Shaping a minibinder against ribonuclease VapC

The starting design is a 64-residue minibinder that lays its second helix across a largely helical face of ribonuclease VapC from Nitrospirales. Each outcome and structure here reflects how a computer model sees the interface, and none comes from a laboratory measurement.

The target sequence, possibly a single domain of the protein, is: MNRPFLIDSDVLIDYLKGFDLACDLMETHIDRIGLSVITIAEIRAGIKGREEEQAFEQFLSAIPHYDVTRTIAEMGGDWVRQFGRSHGVEIPDALIAATAATHNLELKTLNTKHYPMIKDLAQAYQKS

The starting binder is: PTLEEQAAGAQAEIDYYKGRLAAYRRAGDKSMSAEATMRSLLVPIRLYRLLFLYLMKMIEKARQ

The predicted pose of the binder on its target:
């Protein structure tokens, strides 16, 4: 079975800006998309009006999204301890990585350098 | 309207505003406020299109 995707905020923001490569990724794999609650928070912080808010609420009501549990929090914290100084790993990215690991999700991101704990992570697409 | 019609309608609105943005750029339009407004209108439209495509796919899978 195809692994579900965990869509990082940079990819979702590119989609909302209409970048073709993000649109192609999201629409081609529409049945695999899902969001961390960390990504939900980042998108909500940027909502500018009622129409955006309503659209996002309806979208979230339909697609999978993943909470930060105690187990995910502990795993993410351990990775910040391990990679924080060497790779600049911050709590939000560590929690996203821990979510992906816990639920066996394929992380879709452009910022692969933020995820040293994920082996063989490739950029979701290349912006030229 | 059906989900297919709603997804197609959202794409038509996207195409319309993309065309208007391209026309503004070709004309050398100095109004950055109009461009920002059109980009802002596209955000909810793109979210609704993604939602409609998702729902169509889930219904399709449920019937198989």
């Amino acid at each position: 079975m195809n692994r579900p995707f965990l869509i990082d905020s940079d990819v979702l923001i590119d989609y909302l800006k209409g970048f073709d490569l993000a649109c192609d990724l999201m629409e081609t794999h529409i049945d695999r998309i899902g969001l961390s609650v960390i990504t939900i928070a980042e998108i909500r912080a940027g909502i500018k009006g009622r129409e955006e808010e309503q659209a996002f609420e309806q979208f979230l009501s339909a697609i999978p999204h993943y909470d930060v549990t105690r187990t995910i929090a502990e795993m993410g914290g351990d990775w910040v301890r391990q990679f924080g100084r060497s790779h600049g790993v911050e709590i939000p990215d560590a929690l996203i990585a821990a979510t992906a690991a816990t639920h066996n999700l394929e992380l879709k991101t452009l910022n692969t350098k933020h995820y040293p704990m994920i082996k063989d992570l490739a950029q979701a697409y290349q912006k030229s | 309207p059906t989900l297919e019609e709603q997804a197609a309608g959202a794409q038509a609105e996207i195409d319309y505003y993309k065309g208007r943005l391209a026309a503004y750029r070709r004309a050398g339009d100095k109004s950055m406020s109009a461009e920002a407004t059109m980009r802002s209108l596209l955000v909810p439209i793109r979210l609704y299109r993604l939602l409609f495509l998702y729902l169509m796919k889930m219904i399709e899978k449920a019937r198989q």

In the middle of the interface, binder L47 and L50 settle into a hydrophobic patch that includes target Y15, L16, I30, F56 and F59. Acidic target residues border it: E51 and E52 near binder P44, E27 beside binder R49, and D31 under binder K57 and K61. Each candidate edits the incumbent, meaning the best binder so far, and is compared with it.

If the Y48→R candidate were built, would it bind better than the incumbent? Probably not; the two are predicted to be even. The tyrosine lies against target A55 and Q58, while arginine leaves them for a salt bridge with target E51. One kind of contact seems to pay for the other, and Y48 stays.

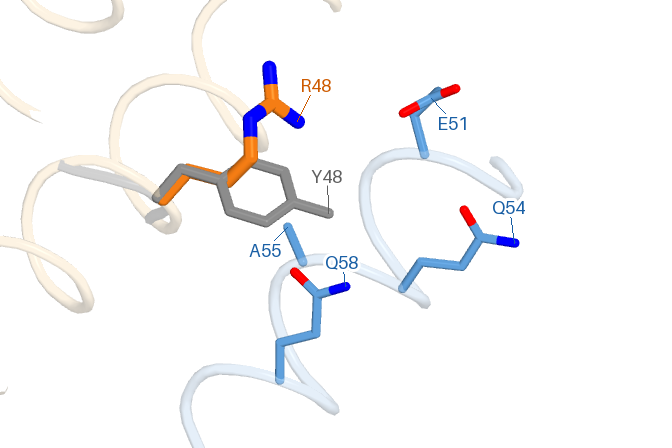
Y48→R near target E51, A55 and Q58, with the old side chain in gray, the new one in orange and target residues in blue. These views use one predicted model apiece and draw its polar contacts as dashes; the text follows the consensus of the predictions, so the two can differ.

Would you expect R49→K to help the binder engage the target? Yes, it is predicted to help, and this candidate becomes the incumbent. Both side chains form a salt bridge with target E27 from the second helix, so the contacts do not explain the gain.

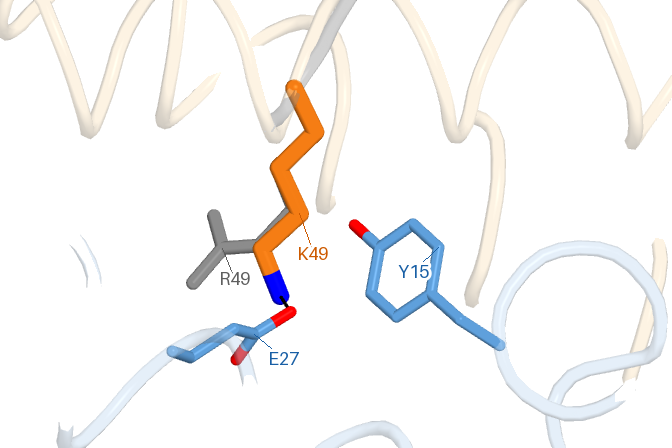
R49→K with target Y15 and E27.

Does K57→R make the binder less effective? No, it is predicted to be equally effective. Arginine keeps the lysine's contacts with target I30 and D31 and adds a salt bridge to D31. That brings no evident advantage, perhaps because binder K61 already pairs with this aspartate. K57 stays.

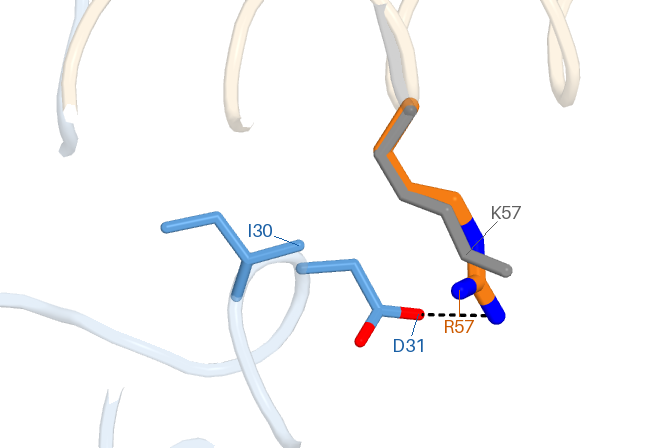
K57→R with target I30 and D31.

Would K61→R, one helical turn along, beat the incumbent? Probably not; the prediction is a tie. Arginine preserves the salt bridge to target D31, though it no longer nestles against that residue as lysine does. Either positive side chain appears to serve, and K61 remains.

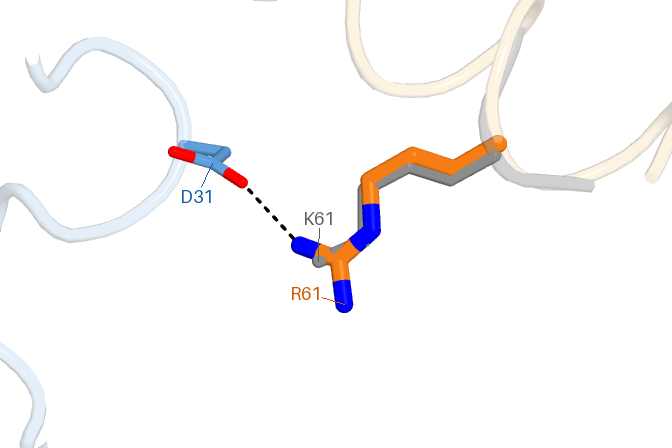
K61→R with target D31.

Should Y48→W improve engagement? No, predicted engagement seems unaffected. Tryptophan still covers target A55 but loses the tyrosine's contact with target Q58. The larger ring is accommodated without any apparent benefit, so the incumbent stands.

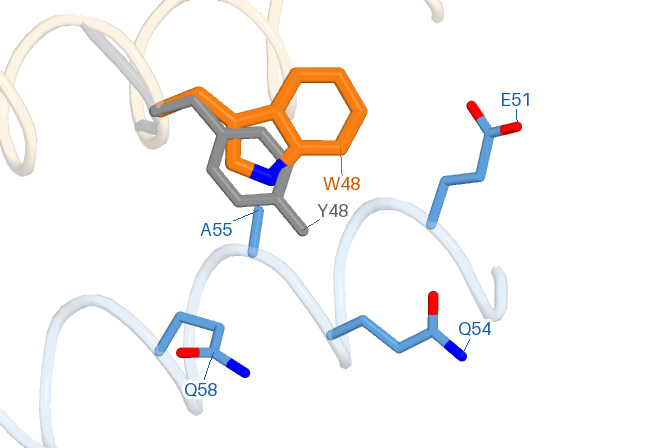
Y48→W with target E51, Q54, A55 and Q58.

Does K57→L weaken the binder? Yes, it is predicted to bind less well and is set aside. Lysine spans target I30 and D31, whereas leucine touches only D31, and binder Y54 also slips off target P64. This site probably suits a long chain with a positive tip, which lysine and arginine supply and leucine lacks.

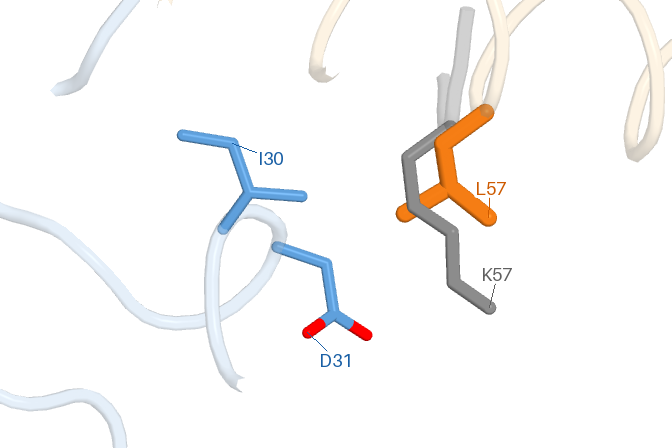
K57→L with target I30 and D31.

Built with L50→I, would the binder outdo the incumbent? Probably not; they are expected to be level. Isoleucine keeps target Y15, M26, I30 and F59 and trades I33 for E27. Elsewhere, binder Y17 and R20 reach target E51, while binder V43 leaves target L16 and binder P44 leaves E51. The hydrophobic patch seems to accept either shape, and L50 is kept.

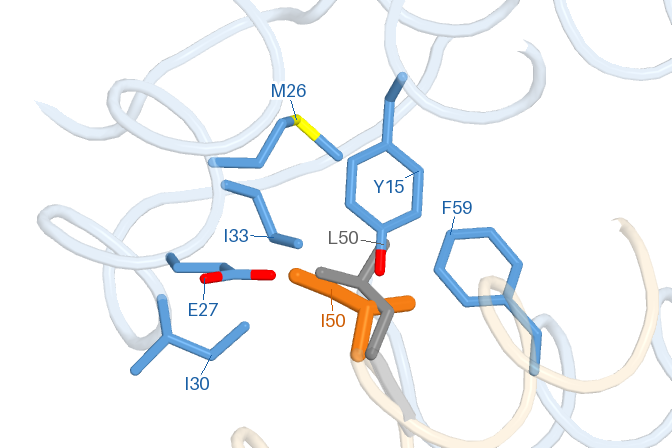
L50→I among target Y15, M26, E27, I30, I33 and F59.

Would you expect L53→Y to help? No, it is predicted to hinder engagement severely, and L53 stays. Leucine rests against target E27 and I30, but the tyrosine candidate cannot be placed on the target with any confidence. A broad, rigid ring may not fit here, although there are no reliable new contacts to confirm that.

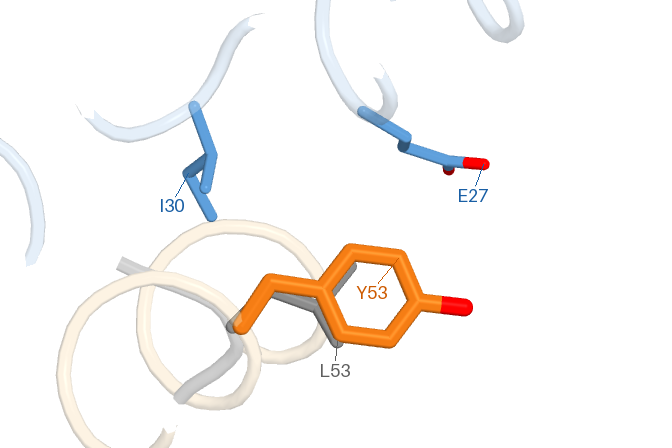
L53→Y with target E27 and I30.

Is the binder any less effective with L51→S? No, predicted binding is about the same. Leucine leans on target Q58 and F59, and the small serine instead makes a hydrogen bond to the backbone of F59. Binder Y54 also gains contact with target D31, and binder L55 with target A62. These additions may offset the lost hydrophobic surface, but the incumbent keeps L51.

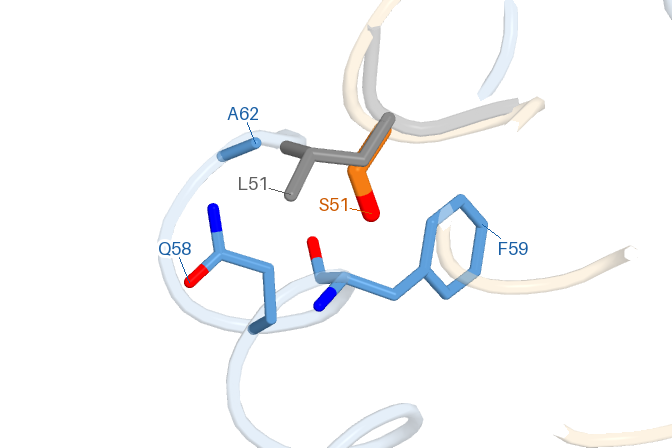
L51→S with target Q58, F59 and A62.

Would an L47→R candidate bind better than the incumbent? Probably not; it is predicted to fall far short and is dropped. Leucine sits among target L16, A55, F56 and F59, and with arginine no trustworthy bound arrangement emerges. The likely reason is the cost of stripping water from a charge and burying it among nonpolar side chains.

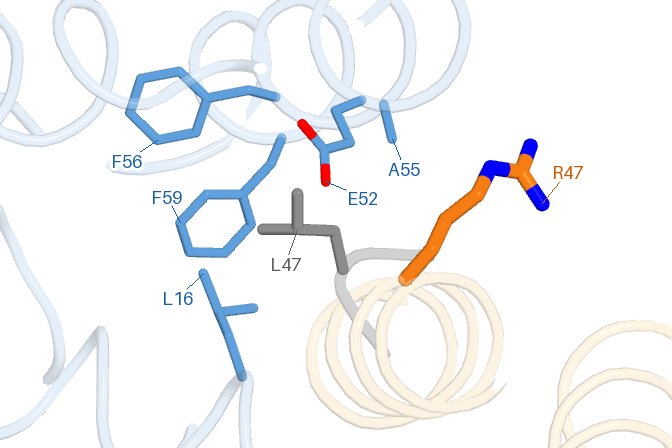
L47→R, overlaid on the earlier design's pose, with target L16, E52, A55, F56 and F59.

Should K57→D help the binder engage? No, it is expected to do great harm, so K57 remains. The lysine lies along target I30 and D31, while the aspartate candidate has no dependable docked structure. A short, negative side chain would probably lose the reach to I30 and repel D31 as well, which fits its faring worse than leucine.

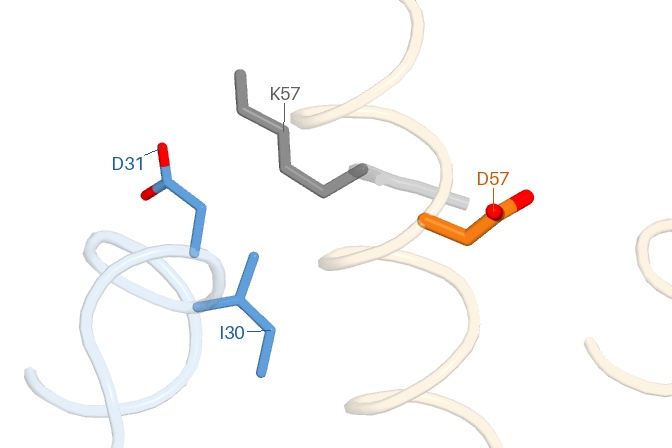
K57→D, overlaid on the earlier design's pose, with target I30 and D31.

Does E35→Q make the binder less effective? No, it is predicted to be more effective, and it joins K49 in the new incumbent. Neither side chain has a lasting contact with the target, yet the interface shifts. On the first helix, binder Y17 meets target E51 and binder R20 forms a salt bridge with it. Binder R46 gains a hydrogen bond to the backbone of target K17, while binder V43 and P44 lose their hold on target L16 and E51, respectively.

Removing a negative charge may ease the approach to an acidic face. That is only an inference, and much the same shift accompanies L50→I without a gain.

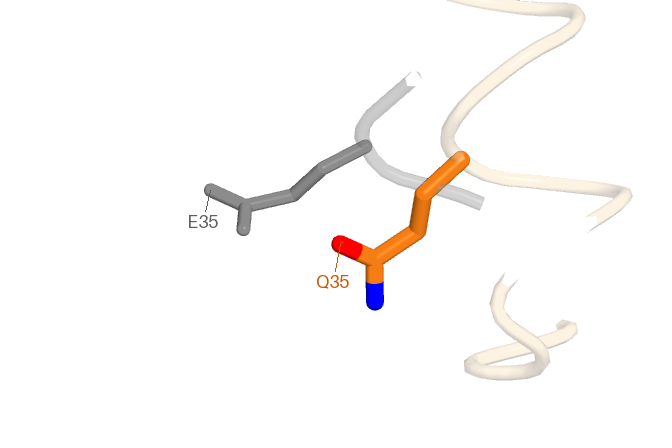
E35→Q, with no target residue near enough to be drawn.

If Y48→I were built, would it beat this incumbent? Probably not; it is predicted to fall short, and Y48 stays. Isoleucine touches target A55 and Q58 just as tyrosine does, so the differences lie elsewhere. Binder E13 and Y54 gain hydrogen bonds to target Q58 and the A62 backbone, but binder R46, L51 and M58 lose contacts with target K17, F59 and D31, respectively. A short side chain branched near the backbone may seat the helix less well than the longer tyrosine, arginine or tryptophan.

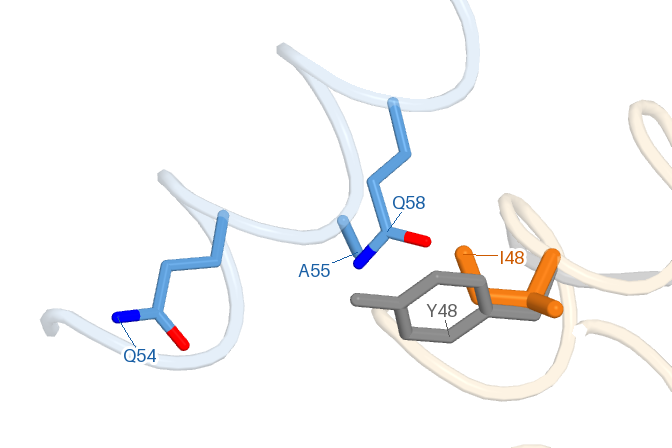
Y48→I with target Q54, A55 and Q58.

Would you expect L47→I to help? No, engagement looks unchanged in the prediction. Isoleucine occupies the same pocket of target L16, A55, F56 and F59, and neighboring binder Y48 adds a hydrogen bond to target Q58. Unlike arginine, it keeps the site nonpolar, which probably explains the tolerance. L47 is retained.

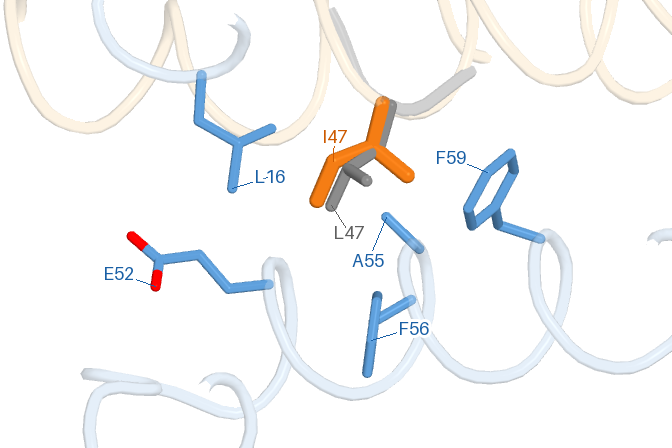
L47→I with target L16, A55, F56 and F59.

Does Y17→W, on the first helix, weaken the binder? Yes, it is predicted to be less effective, so Y17 stays. Both rings lie against target E51, but with tryptophan present, binder R20 loses its salt bridge to that glutamate. The bulkier ring may disturb the pairing one turn away.

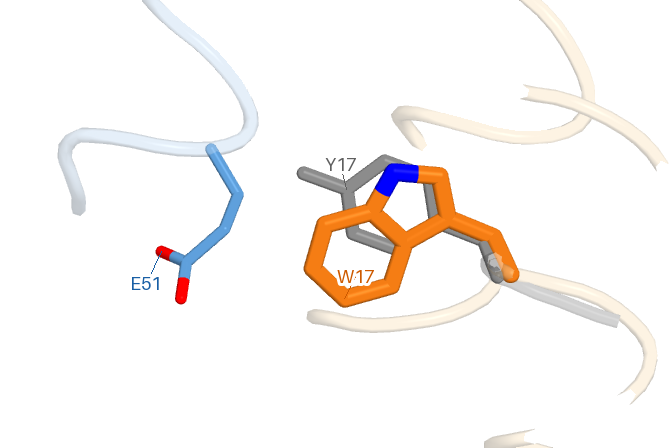
Y17→W with target E51.

Would a binder carrying L47→F come out ahead? Probably not; another tie is predicted, and L47 stays. Phenylalanine meets the same target L16, A55, F56 and F59. Binder S40 gains a hydrogen bond to target E52 and binder Y54 reaches target D31, while binder L50 loses target I33. This pocket appears to care more about hydrophobic character than exact shape.

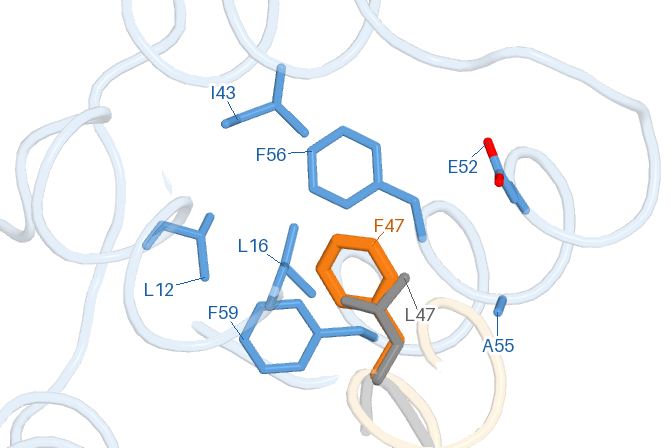
L47→F with target L12, L16, A55, F56 and F59.

Should L53→R improve engagement? No, the predicted effect is neutral, and L53 remains. Arginine stays against target E27 and forms a salt bridge with it, but gives up target I30, and binder K49 loses its own bridge to E27. The charge pair has in effect changed hands. Flexibility may be what lets arginine fit where tyrosine apparently cannot.

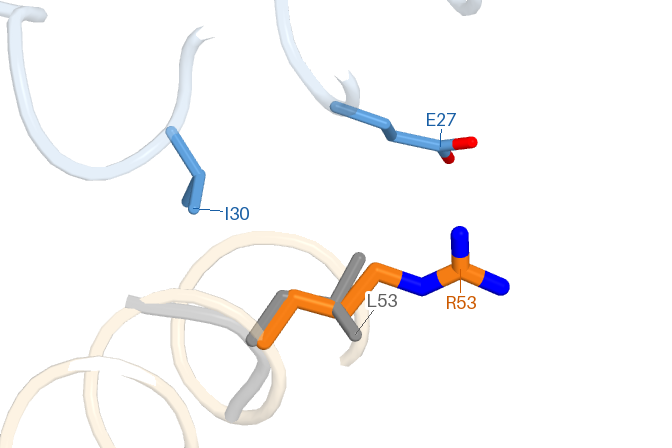
L53→R with target E27 and I30.

Does P44→I make the binder less effective? No, it is predicted to be more effective, and it becomes the incumbent, keeping K49 and Q35. By now the proline only grazes target E51, E52 and A55, whereas isoleucine sits firmly against E51 and E52. Binder Y17 and S40 gain hydrogen bonds to E51 and E52, respectively, although binder L47 loses target F59. Isoleucine probably fills the space better, and it restores the backbone NH that proline cannot offer a helix.

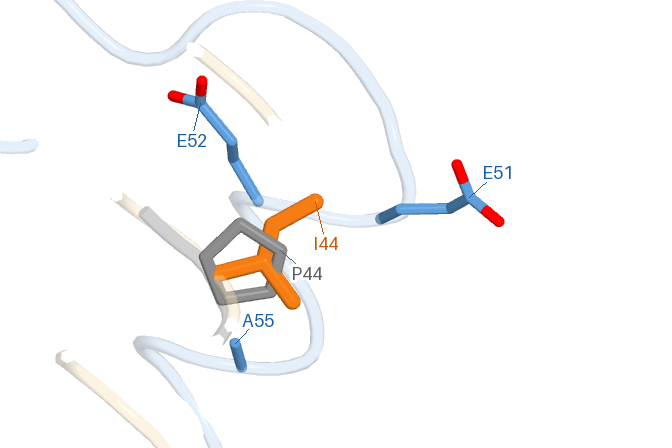
P44→I with target E51, E52 and A55.

If R46→K were built, would it beat the incumbent? Probably not; they are predicted to be even, and R46 stays. Arginine lies against target Y15, L16 and G18, with hydrogen bonds from its own backbone to Y15 and from its side chain to the L16 backbone. Lysine keeps only the packing with Y15 and L16, and binder L50 loses target I30 and I33. The contacts do not explain why these losses cost so little.

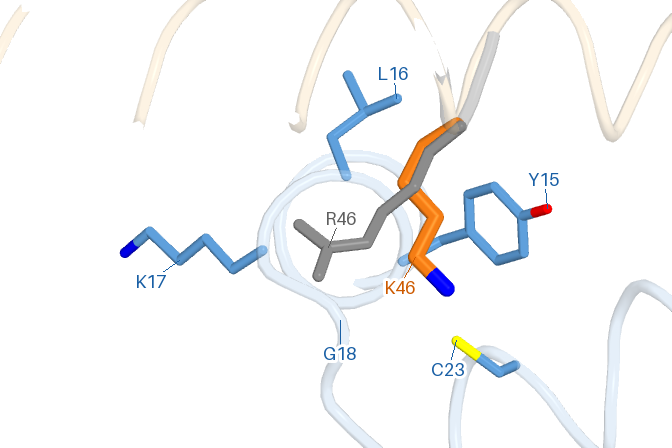
R46→K with target Y15, L16, K17 and G18.

The best design overall therefore carries R49→K, E35→Q and P44→I. It is predicted to bind far better than the starting design, with a confidently modelled interface.

Its sequence is: PTLEEQAAGAQAEIDYYKGRLAAYRRAGDKSMSAQATMRSLLVIIRLYKLLFLYLMKMIEKARQ

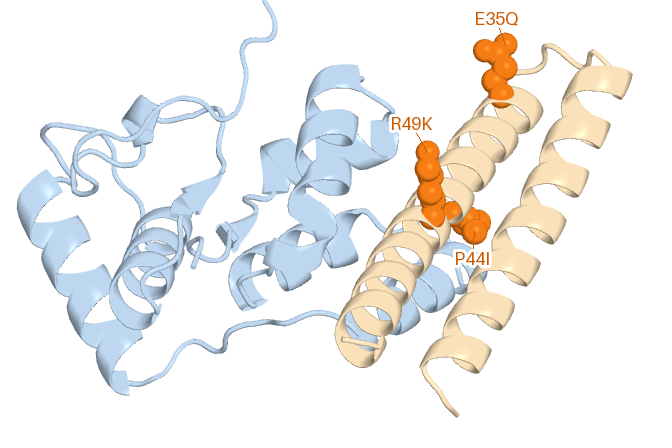
The final complex, with the target in pale blue, the binder in pale orange and the side chains that differ from the start as orange spheres.

What, then, does this target want from a binder? The predictions favor a helix with a hydrophobic center: leucine, isoleucine or phenylalanine at binder position 47 against target L16, A55 and F56, and leucine or isoleucine at 50 against target Y15, M26, I30 and F59. Binder Y54, never edited, extends that surface toward target I63 and P64. Position 48 accepts tyrosine, tryptophan or arginine, 51 tolerates serine, and 46 takes arginine or lysine.

Along the acidic border, the predictions favor lysine at binder position 49 for target E27, leucine or arginine beside it at 53, and long, positive side chains at 57 and 61 for target D31. Near target E51 and E52 they favor isoleucine over proline at binder position 44, supported by binder Y17, R20 and S40. Outside the contact surface, they prefer neutral glutamine to glutamate at 35.

They argue most strongly against arginine in the pocket at binder position 47, tyrosine at 53 and aspartate at 57, and also against leucine at 57, isoleucine at 48 and tryptophan at 17. A new salt bridge is not enough by itself, since those formed by arginine at 48, 53 and 57 bring no predicted gain.